Target, a MerR-family transcriptional regulator from Thomasclavelia ramosa: MGYTIREVSEILKIPVSTIRYYENLGLLPVIQRIEGKRVFTNENITDLKRIKKLKDMGMTLKDIKNFNQLYSKGKLSFEQKIMILDQQHTVIIEQIEELQHTLEIIETERLKYSNIINKNHTAIICS

Starting design, a 79-residue minibinder: NEKKRIKTKKLIKKLVKLEWKLINLMDSPDSGSPKTKKKIKKVIKKMLKVIKELSKSPSKAAKHAVKAGLRMIKFALNN

Co-folded model of the target and the binder:
């Protein structure tokens, strides 16, 4: 039993264009075509669910491709899956630190303008 | 300082790249061959150099990267 790309898009809440993009990047195994139409199997749906999950965790498409190639060959032990998640955990911590740094810059700039406003008010009163 | 923050970010990126290289070598069809084992040891040596530099960083990301990288090296040496 097979699914059309529109049915898969509705089931997974993934836009049709995104599913085509993943196929073109080679993230999916070969999608069967019957009389020129894509036919998605239950296995293809499971693959797409995994891709979406990894993408939602912030993994790059390059790293998702590497993961899927190893996963589909049954090569990834549970220990290796945990190690890949630890890697992604590090990446996310670094991103949080970058955003915190950016927030500090914004706060410093805001204070600079606030001080200019207060200085102008003081200058008016003292003049 | 900004130079140290940029250095730490670059070192984390380098370690992540080496970790993927290590995983792919360990899961290759010829992972047991002397040639592949030599490549694995070479990657581990590079990882340890990066980890040593990252250990000097106070950042939370660097500390987590060191811990995770050492765990991966330990796994590779035991398998």
């Amino acid at each position: 039993m097979g699914y059309t790309i529109r049915e898969v898009s509705e089931i997974l809440k993934i836009p049709v264009s995104t599913i085509r993009y993943y196929e073109n990047l080679g993230l999916l195994p070969v999608i069967q075509r019957i009389e020129g139409k894509r036919v998605f199997t239950n296995e293809n749906i499971t693959d797409l669910k995994r891709i979406k999950k990894l993408k939602d965790m912030g993994m790059t498409l390059k790293d998702i491709k590497n993961f899927n190639q190893l996963y589909s060959k049954g090569k990834l032990s549970f220990e290796q899956k945990i190690m890949i998640l630890d890697q992604q955990h590090t990446v996310i911590i670094e991103q949080i630190e970058e955003l915190q740094h950016t927030l500090e810059i914004i706060e410093t700039e805001r204070l600079k303008y606030s001080n200019i406003i207060n200085k102008n008010h003081t200058a008016i009163i003292c003049s | 300082n900004e130079k140290k923050r940029i250095k730490t970010k670059k070192l984390i990126k380098k370690l992540v790249k080496l970790e993927w290289k290590l995983i792919n070598l360990m899961d290759s069809p010829d992972s047991g061959s002397p040639k592949t084992k030599k490549k694995i040891k070479k990657v581990i040596k590079k990882m340890l150099k990066v980890i040593k530099e990252l250990s000097k960083s106070p950042s939370k990301a660097a500390k987590h990267a060191v811990k995770a990288g050492l765990r991966m090296i330990k796994f590779a040496l035991n398998n």

The site is mostly helical. Binder helix 1 runs from target H101 and E98, past Q87, to the loop around K75, while binder helix 3 lies along target E79 to E97. All structures are computed, and every effect on binding is a judgment drawn from a modelled interface, with nothing measured. Each round edits the template, meaning the best binder so far.

## Round 1

R5 forms a salt bridge with target E98 and hydrogen-bonds to H101. How does R5N stack up against the template on predicted binding?

Result: Behind it. The variant cannot be placed reliably. Asparagine may be too short to reach these partners.

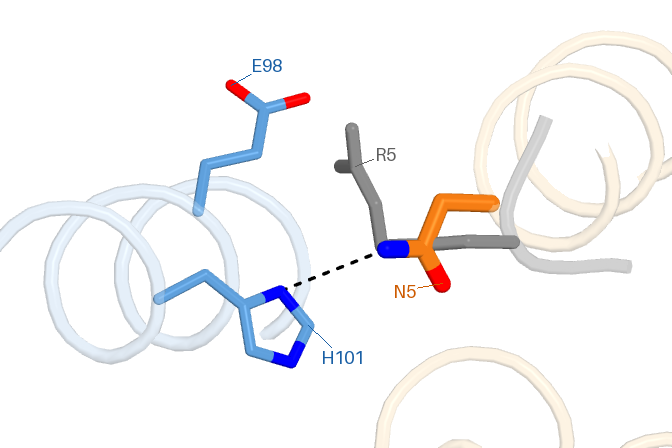
R5N near target E98 and H101, with the old side chain gray, the new one orange and target residues blue. Throughout, dashed lines are the polar contacts of just the one model drawn; a bond that most other predictions lack is treated as absent in the text.

## Round 2

A65, in helix 3, grazes target T90. In the model, does A65G tighten or loosen the complex?

Result: It tightens it, and A65G enters the template. Glycine still grazes T90, while binder N24 gains a hydrogen bond to target N66. Removing the methyl may let the helices settle differently, though the local contacts offer no explanation.

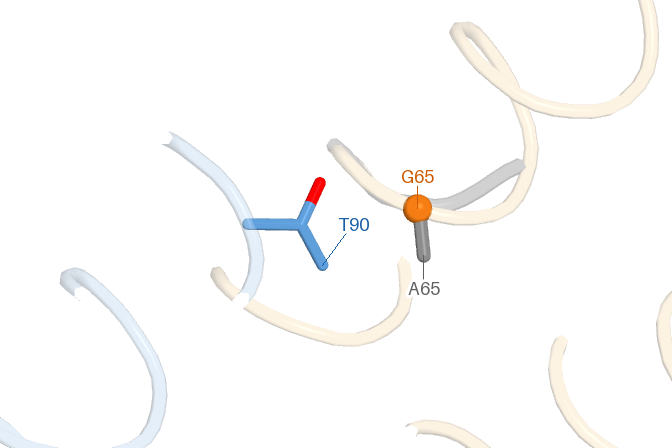
A65G beside target T90.

## Round 3

D27 touches target K75 and hydrogen-bonds to Q80; binder F75 rests against target E79, Q80 and M83. Where does D27K/F75Y stand in predicted binding?

Result: Ahead of the template, so both edits are kept. K27 meets target L70, K73, G74 and L76 and hydrogen-bonds to the K75 backbone, while Y75 retains E79 and M83. Lysine's reach may suit this loop, but neither edit is tested alone.

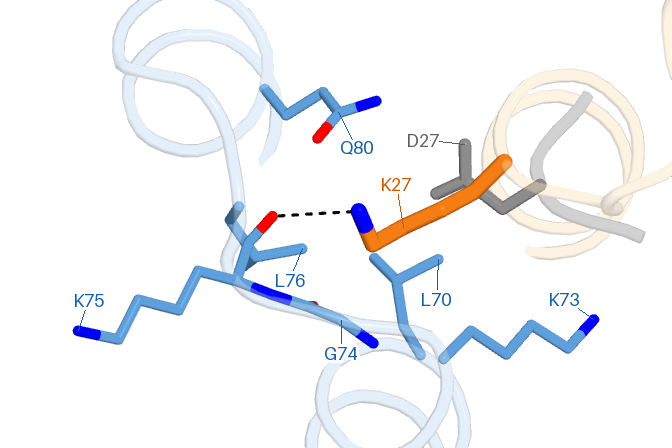
D27K among target L70, K73 to L76, and Q80.

## Round 4

K27 lies along target L70 and the K75 loop. In brief, what is the predicted binding consequence of K27Y?

Result: Steep decline. Tyrosine hydrogen-bonds to target Q80 but leaves K73 and G74, and binder N24 loses its bond to K73. A rigid ring probably follows the loop less well than lysine.

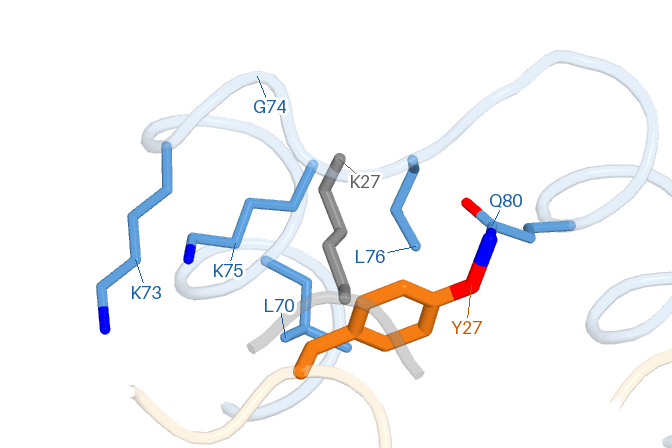
K27Y with target L70, K73 to L76, and Q80.

## Round 5

R5 pairs with target E98 and leans on H101. Is the target expected to be bound less tightly after R5M?

Result: No, about equally tightly, and the template stays. Methionine keeps the H101 contact while binder K9 takes up a salt bridge with E98. Given the asparagine result, length may matter more than charge here.

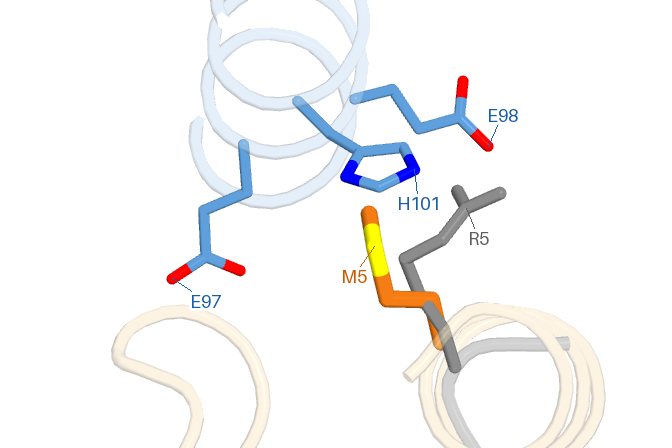
R5M near target E97, E98 and H101.

## Round 6

V16 touches target Q87, with a backbone hydrogen bond between them. How does V16M compare with the template on predicted binding?

Result: Far behind it. Methionine also reaches target T90 and V91, but binder I12 loses target E94, and binder W20 loses target M59 and its bond to D63. The extra bulk may displace helix 1.

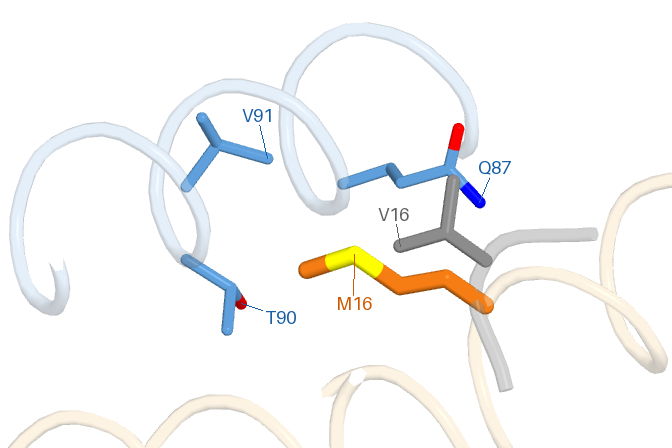
V16M beside target Q87, T90 and V91.

## Round 7

I23 rests against target L70. Does I23L tighten or loosen the modelled complex?

Result: It tightens it, and I23L is carried forward. Leucine touches the same residue, so the contacts do not explain the gain. Its shape or its greater preference for helices may help.

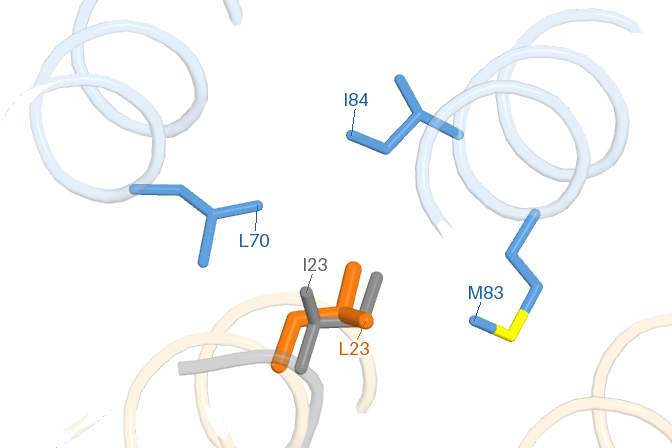
I23L near target L70, M83 and I84.

## Round 8

W20 contacts target M59, N66, F67 and I84 and hydrogen-bonds to D63 and Q87. Where does W20M stand in predicted binding?

Result: Far behind the template. Methionine touches only target L70 and Q87. It probably cannot replace the broad indole ring, which offers both a packing surface and a hydrogen-bond donor.

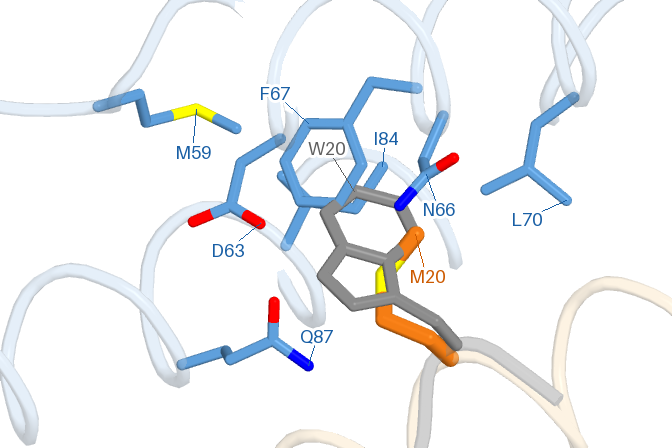
W20M among target M59, D63, N66, F67, L70, I84 and Q87.

## Round 9

L23 sits against target L70. What does L23K do to predicted binding?

Result: Decline. Lysine keeps L70, adds target I84 and hydrogen-bonds to Q87, but binder E19 and W20 lose their own bonds to Q87. It may disrupt that network while bringing charge into a hydrophobic patch.

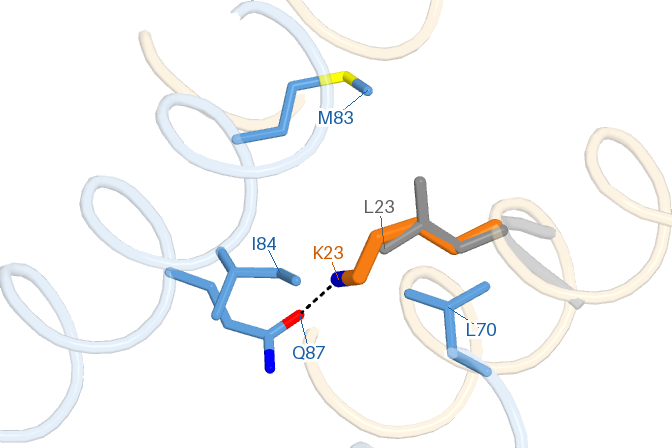
L23K with target L70, M83, I84 and Q87.

## Round 10

I12 lies against target E94. Is a looser hold on the target predicted after I12R?

Result: Yes, looser. Arginine touches target T90 and forms a salt bridge with E94, but binder R5 loses its bridge to target E98, and binder E2 its bond to target H101. The new pairing seems to cost more than it brings.

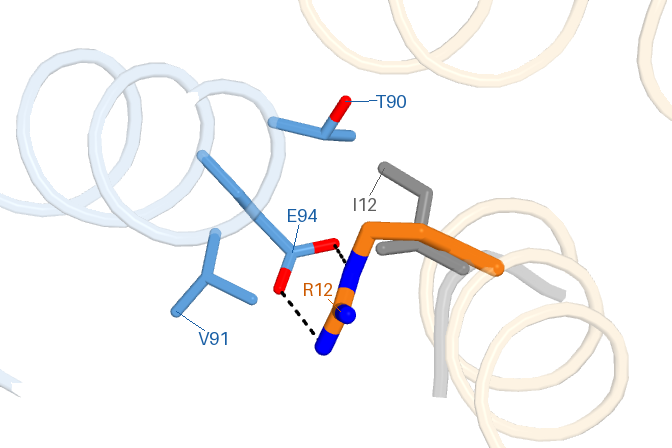
I12R beside target T90, V91 and E94.

## Round 11

V16 touches target Q87, and binder E19 hydrogen-bonds to it. How does V16P/E19D stack up against the template on predicted binding?

Result: Far behind it, with no dependable binding position. Proline may distort helix 1 and aspartate may fall short of Q87; this round cannot separate the two.

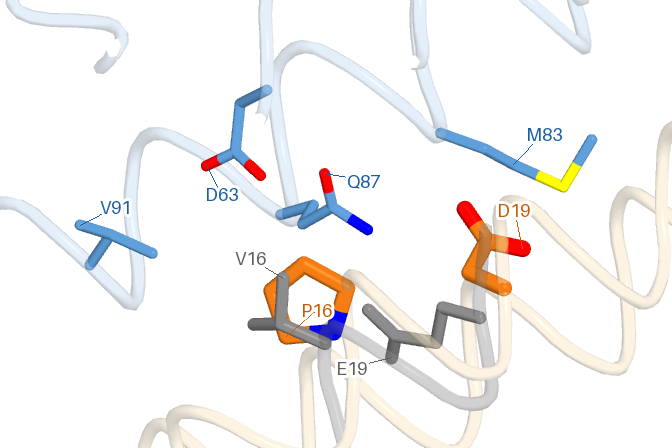
V16P/E19D laid onto the earlier design's pose, near target D63, M83, Q87 and V91.

## Round 12

E19 bonds to target Q87, and binder L23 meets target L70. In the model, does E19K/L23M tighten or loosen the complex?

Result: It loosens it. Methionine adds target I84, but lysine touches Q87 without a hydrogen bond, and binder W20 loses Q87 altogether. That disturbance is a plausible cause, and either edit could contribute.

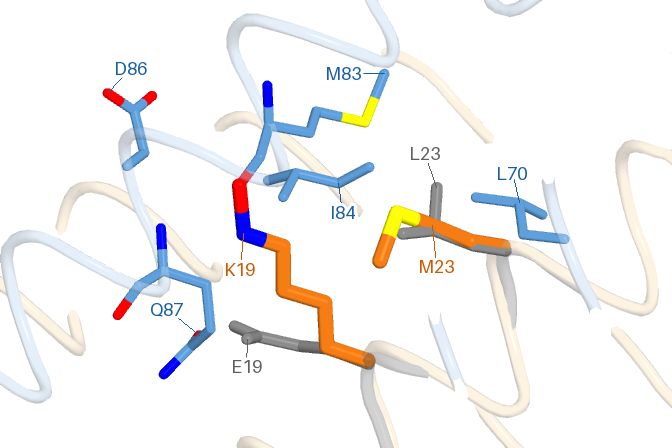
E19K/L23M with target L70, M83, I84, D86 and Q87.

## Round 13

R5 engages target E98 and H101, while binder W20 covers the patch around target F67 and I84. Where does R5W/W20N stand in predicted binding?

Result: Far behind the template. W5 merely touches E98, and N20 keeps only a hydrogen bond to target Q87. Losing the ring at 20 probably matters, as in round 8, though R5W may share the cost.

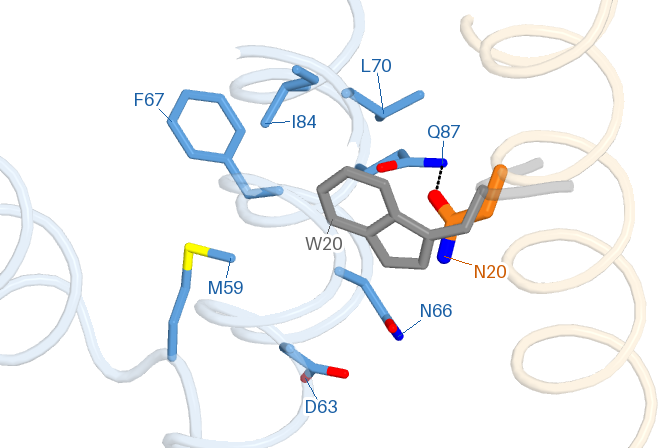
W20N among target M59, D63, N66, F67, L70, I84 and Q87.

## Round 14

E19 hydrogen-bonds to target Q87. In brief, what is the predicted binding consequence of E19D alone?

Result: Steep decline. The model finds no reliable placement. Aspartate keeps the charge but is one carbon shorter, which suggests that reach matters.

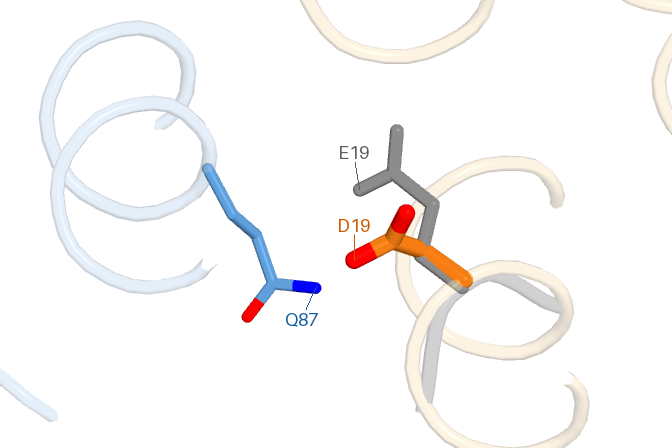
E19D laid onto the earlier design's pose, beside target Q87.

## Round 15

K27 follows the target's K75 loop; binder A61 touches target I93 and E94 and has a backbone hydrogen bond to E97. Is the target expected to be bound less tightly after K27E/A61I?

Result: Yes, much less tightly. The arrangement is too uncertain to assign contacts. Reversed charge at 27, crowding at 61, or both could be responsible.

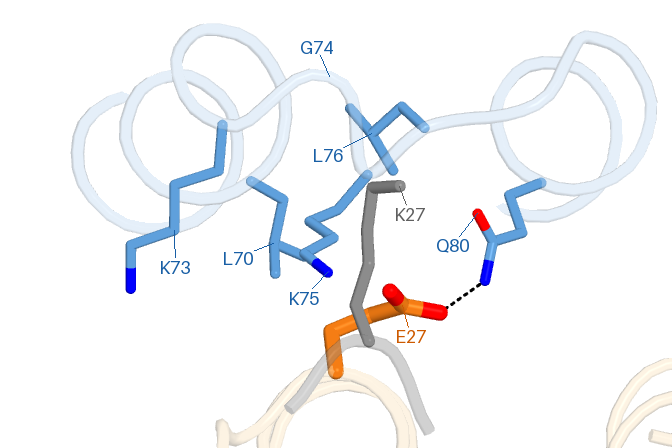
K27E near target L70, K73 to L76, and Q80.

## Round 16

K60 leans on target I93 and bonds through its backbone to E97. How does K60R compare with the template on predicted binding?

Result: Roughly level, so K60 stays. Arginine makes the same contacts, which probably suit either long side chain.

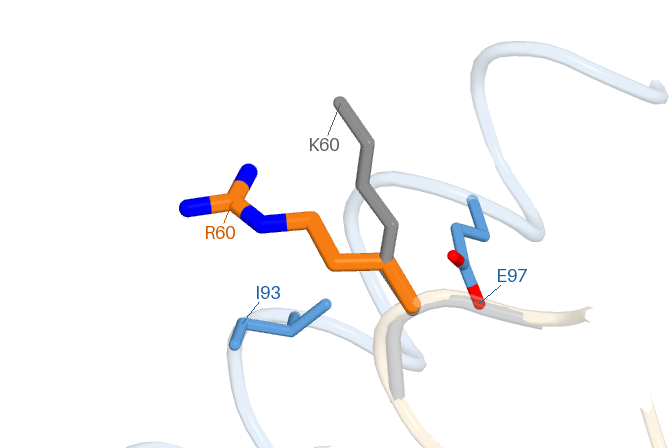
K60R beside target I93 and E97.

## Round 17

S59, in a binder loop, hydrogen-bonds to target E97, and binder R71 forms a salt bridge with target D86. Does S59W/R71K tighten or loosen the modelled complex?

Result: It loosens it. Lysine preserves the bridge, while tryptophan touches E97 without the hydrogen bond. That loss may contribute, but helix 1 contacts also shift and neither edit is isolated.

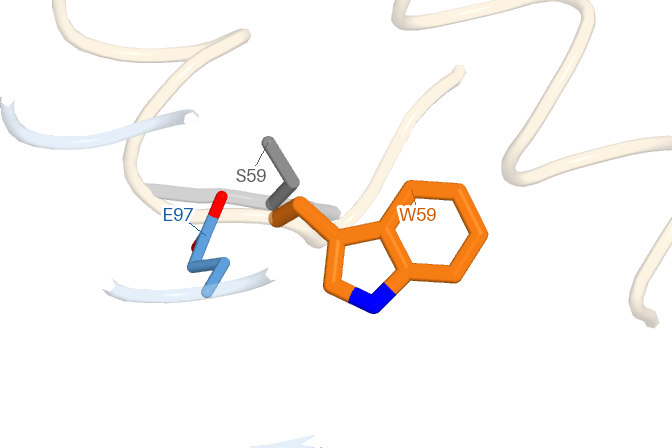
S59W beside target E97.

## Round 18

A61 nestles against target I93 and E94, its backbone bonded to E97. Where does A61V stand in predicted binding?

Result: Far behind the template. Valine keeps I93 and E94, but binder positions 60 and 61 both lose their backbone bonds to E97. A branched side chain probably props the start of helix 3 away from the target.

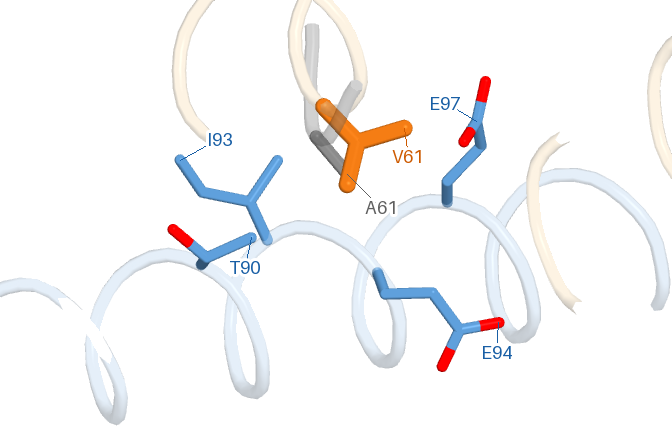
A61V among target T90, I93, E94 and E97.

## Round 19

V16 rests on target Q87, and binder L23 on target L70. In brief, what does V16I/L23P do to predicted binding?

Result: Steep decline. Isoleucine only brushes target Q87 and V91. Proline keeps L70, but binder N24 loses its bonds to target K73. A distorted helix, added bulk at 16, or both may explain it.

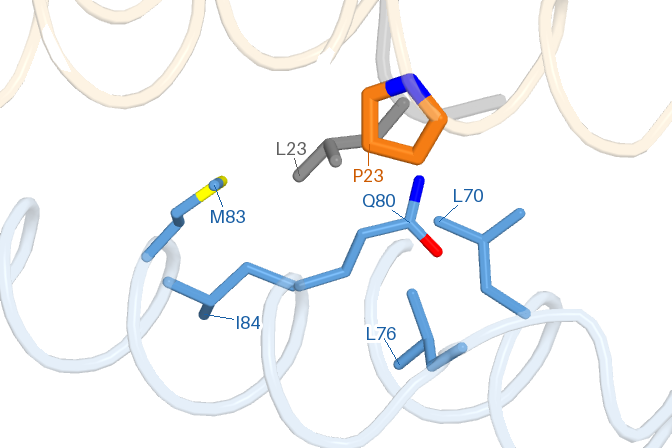
L23P near target L70, L76, Q80, M83 and I84.

## What does this target want from a binder?

The best design carries I23L/D27K/A65G/F75Y and is predicted to bind far better than the start: NEKKRIKTKKLIKKLVKLEWKLLNLMKSPDSGSPKTKKKIKKVIKKMLKVIKELSKSPSKAAKHGVKAGLRMIKYALNN

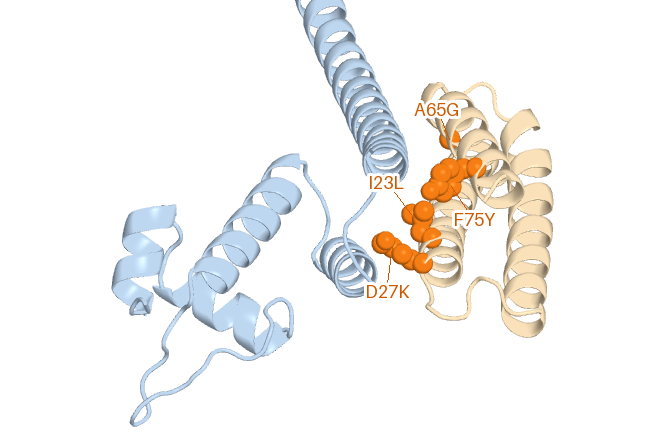
The final complex, with the target pale blue, the binder pale orange and side chains that differ from the start as orange spheres.

On binder helix 1, the predictions favor tryptophan at 20, spread across the patch around target F67 and I84, with glutamate at 19 and a compact valine at 16 joining it at target Q87. They prefer leucine at 23 against target L70, isoleucine over arginine at 12, and a flexible lysine at 27 along the target loop. Position 5 accepts a long side chain, either arginine or methionine.

On helix 3, they favor small residues: alanine at 61, where the backbone bonds to target E97, and glycine at 65. Position 60 takes lysine or arginine. Binder S59, H64, R71, M72 and Y75 also contact the target, though their separate contributions are untested.

The predictions argue against extra bulk at 16 or 61, a shorter acid at 19, a smaller residue at 20, lysine at 23, tyrosine at 27 and, probably, proline within helix 1. Several edits gain contacts locally yet weaken predicted binding, so weigh each new contact against those its neighbours lose.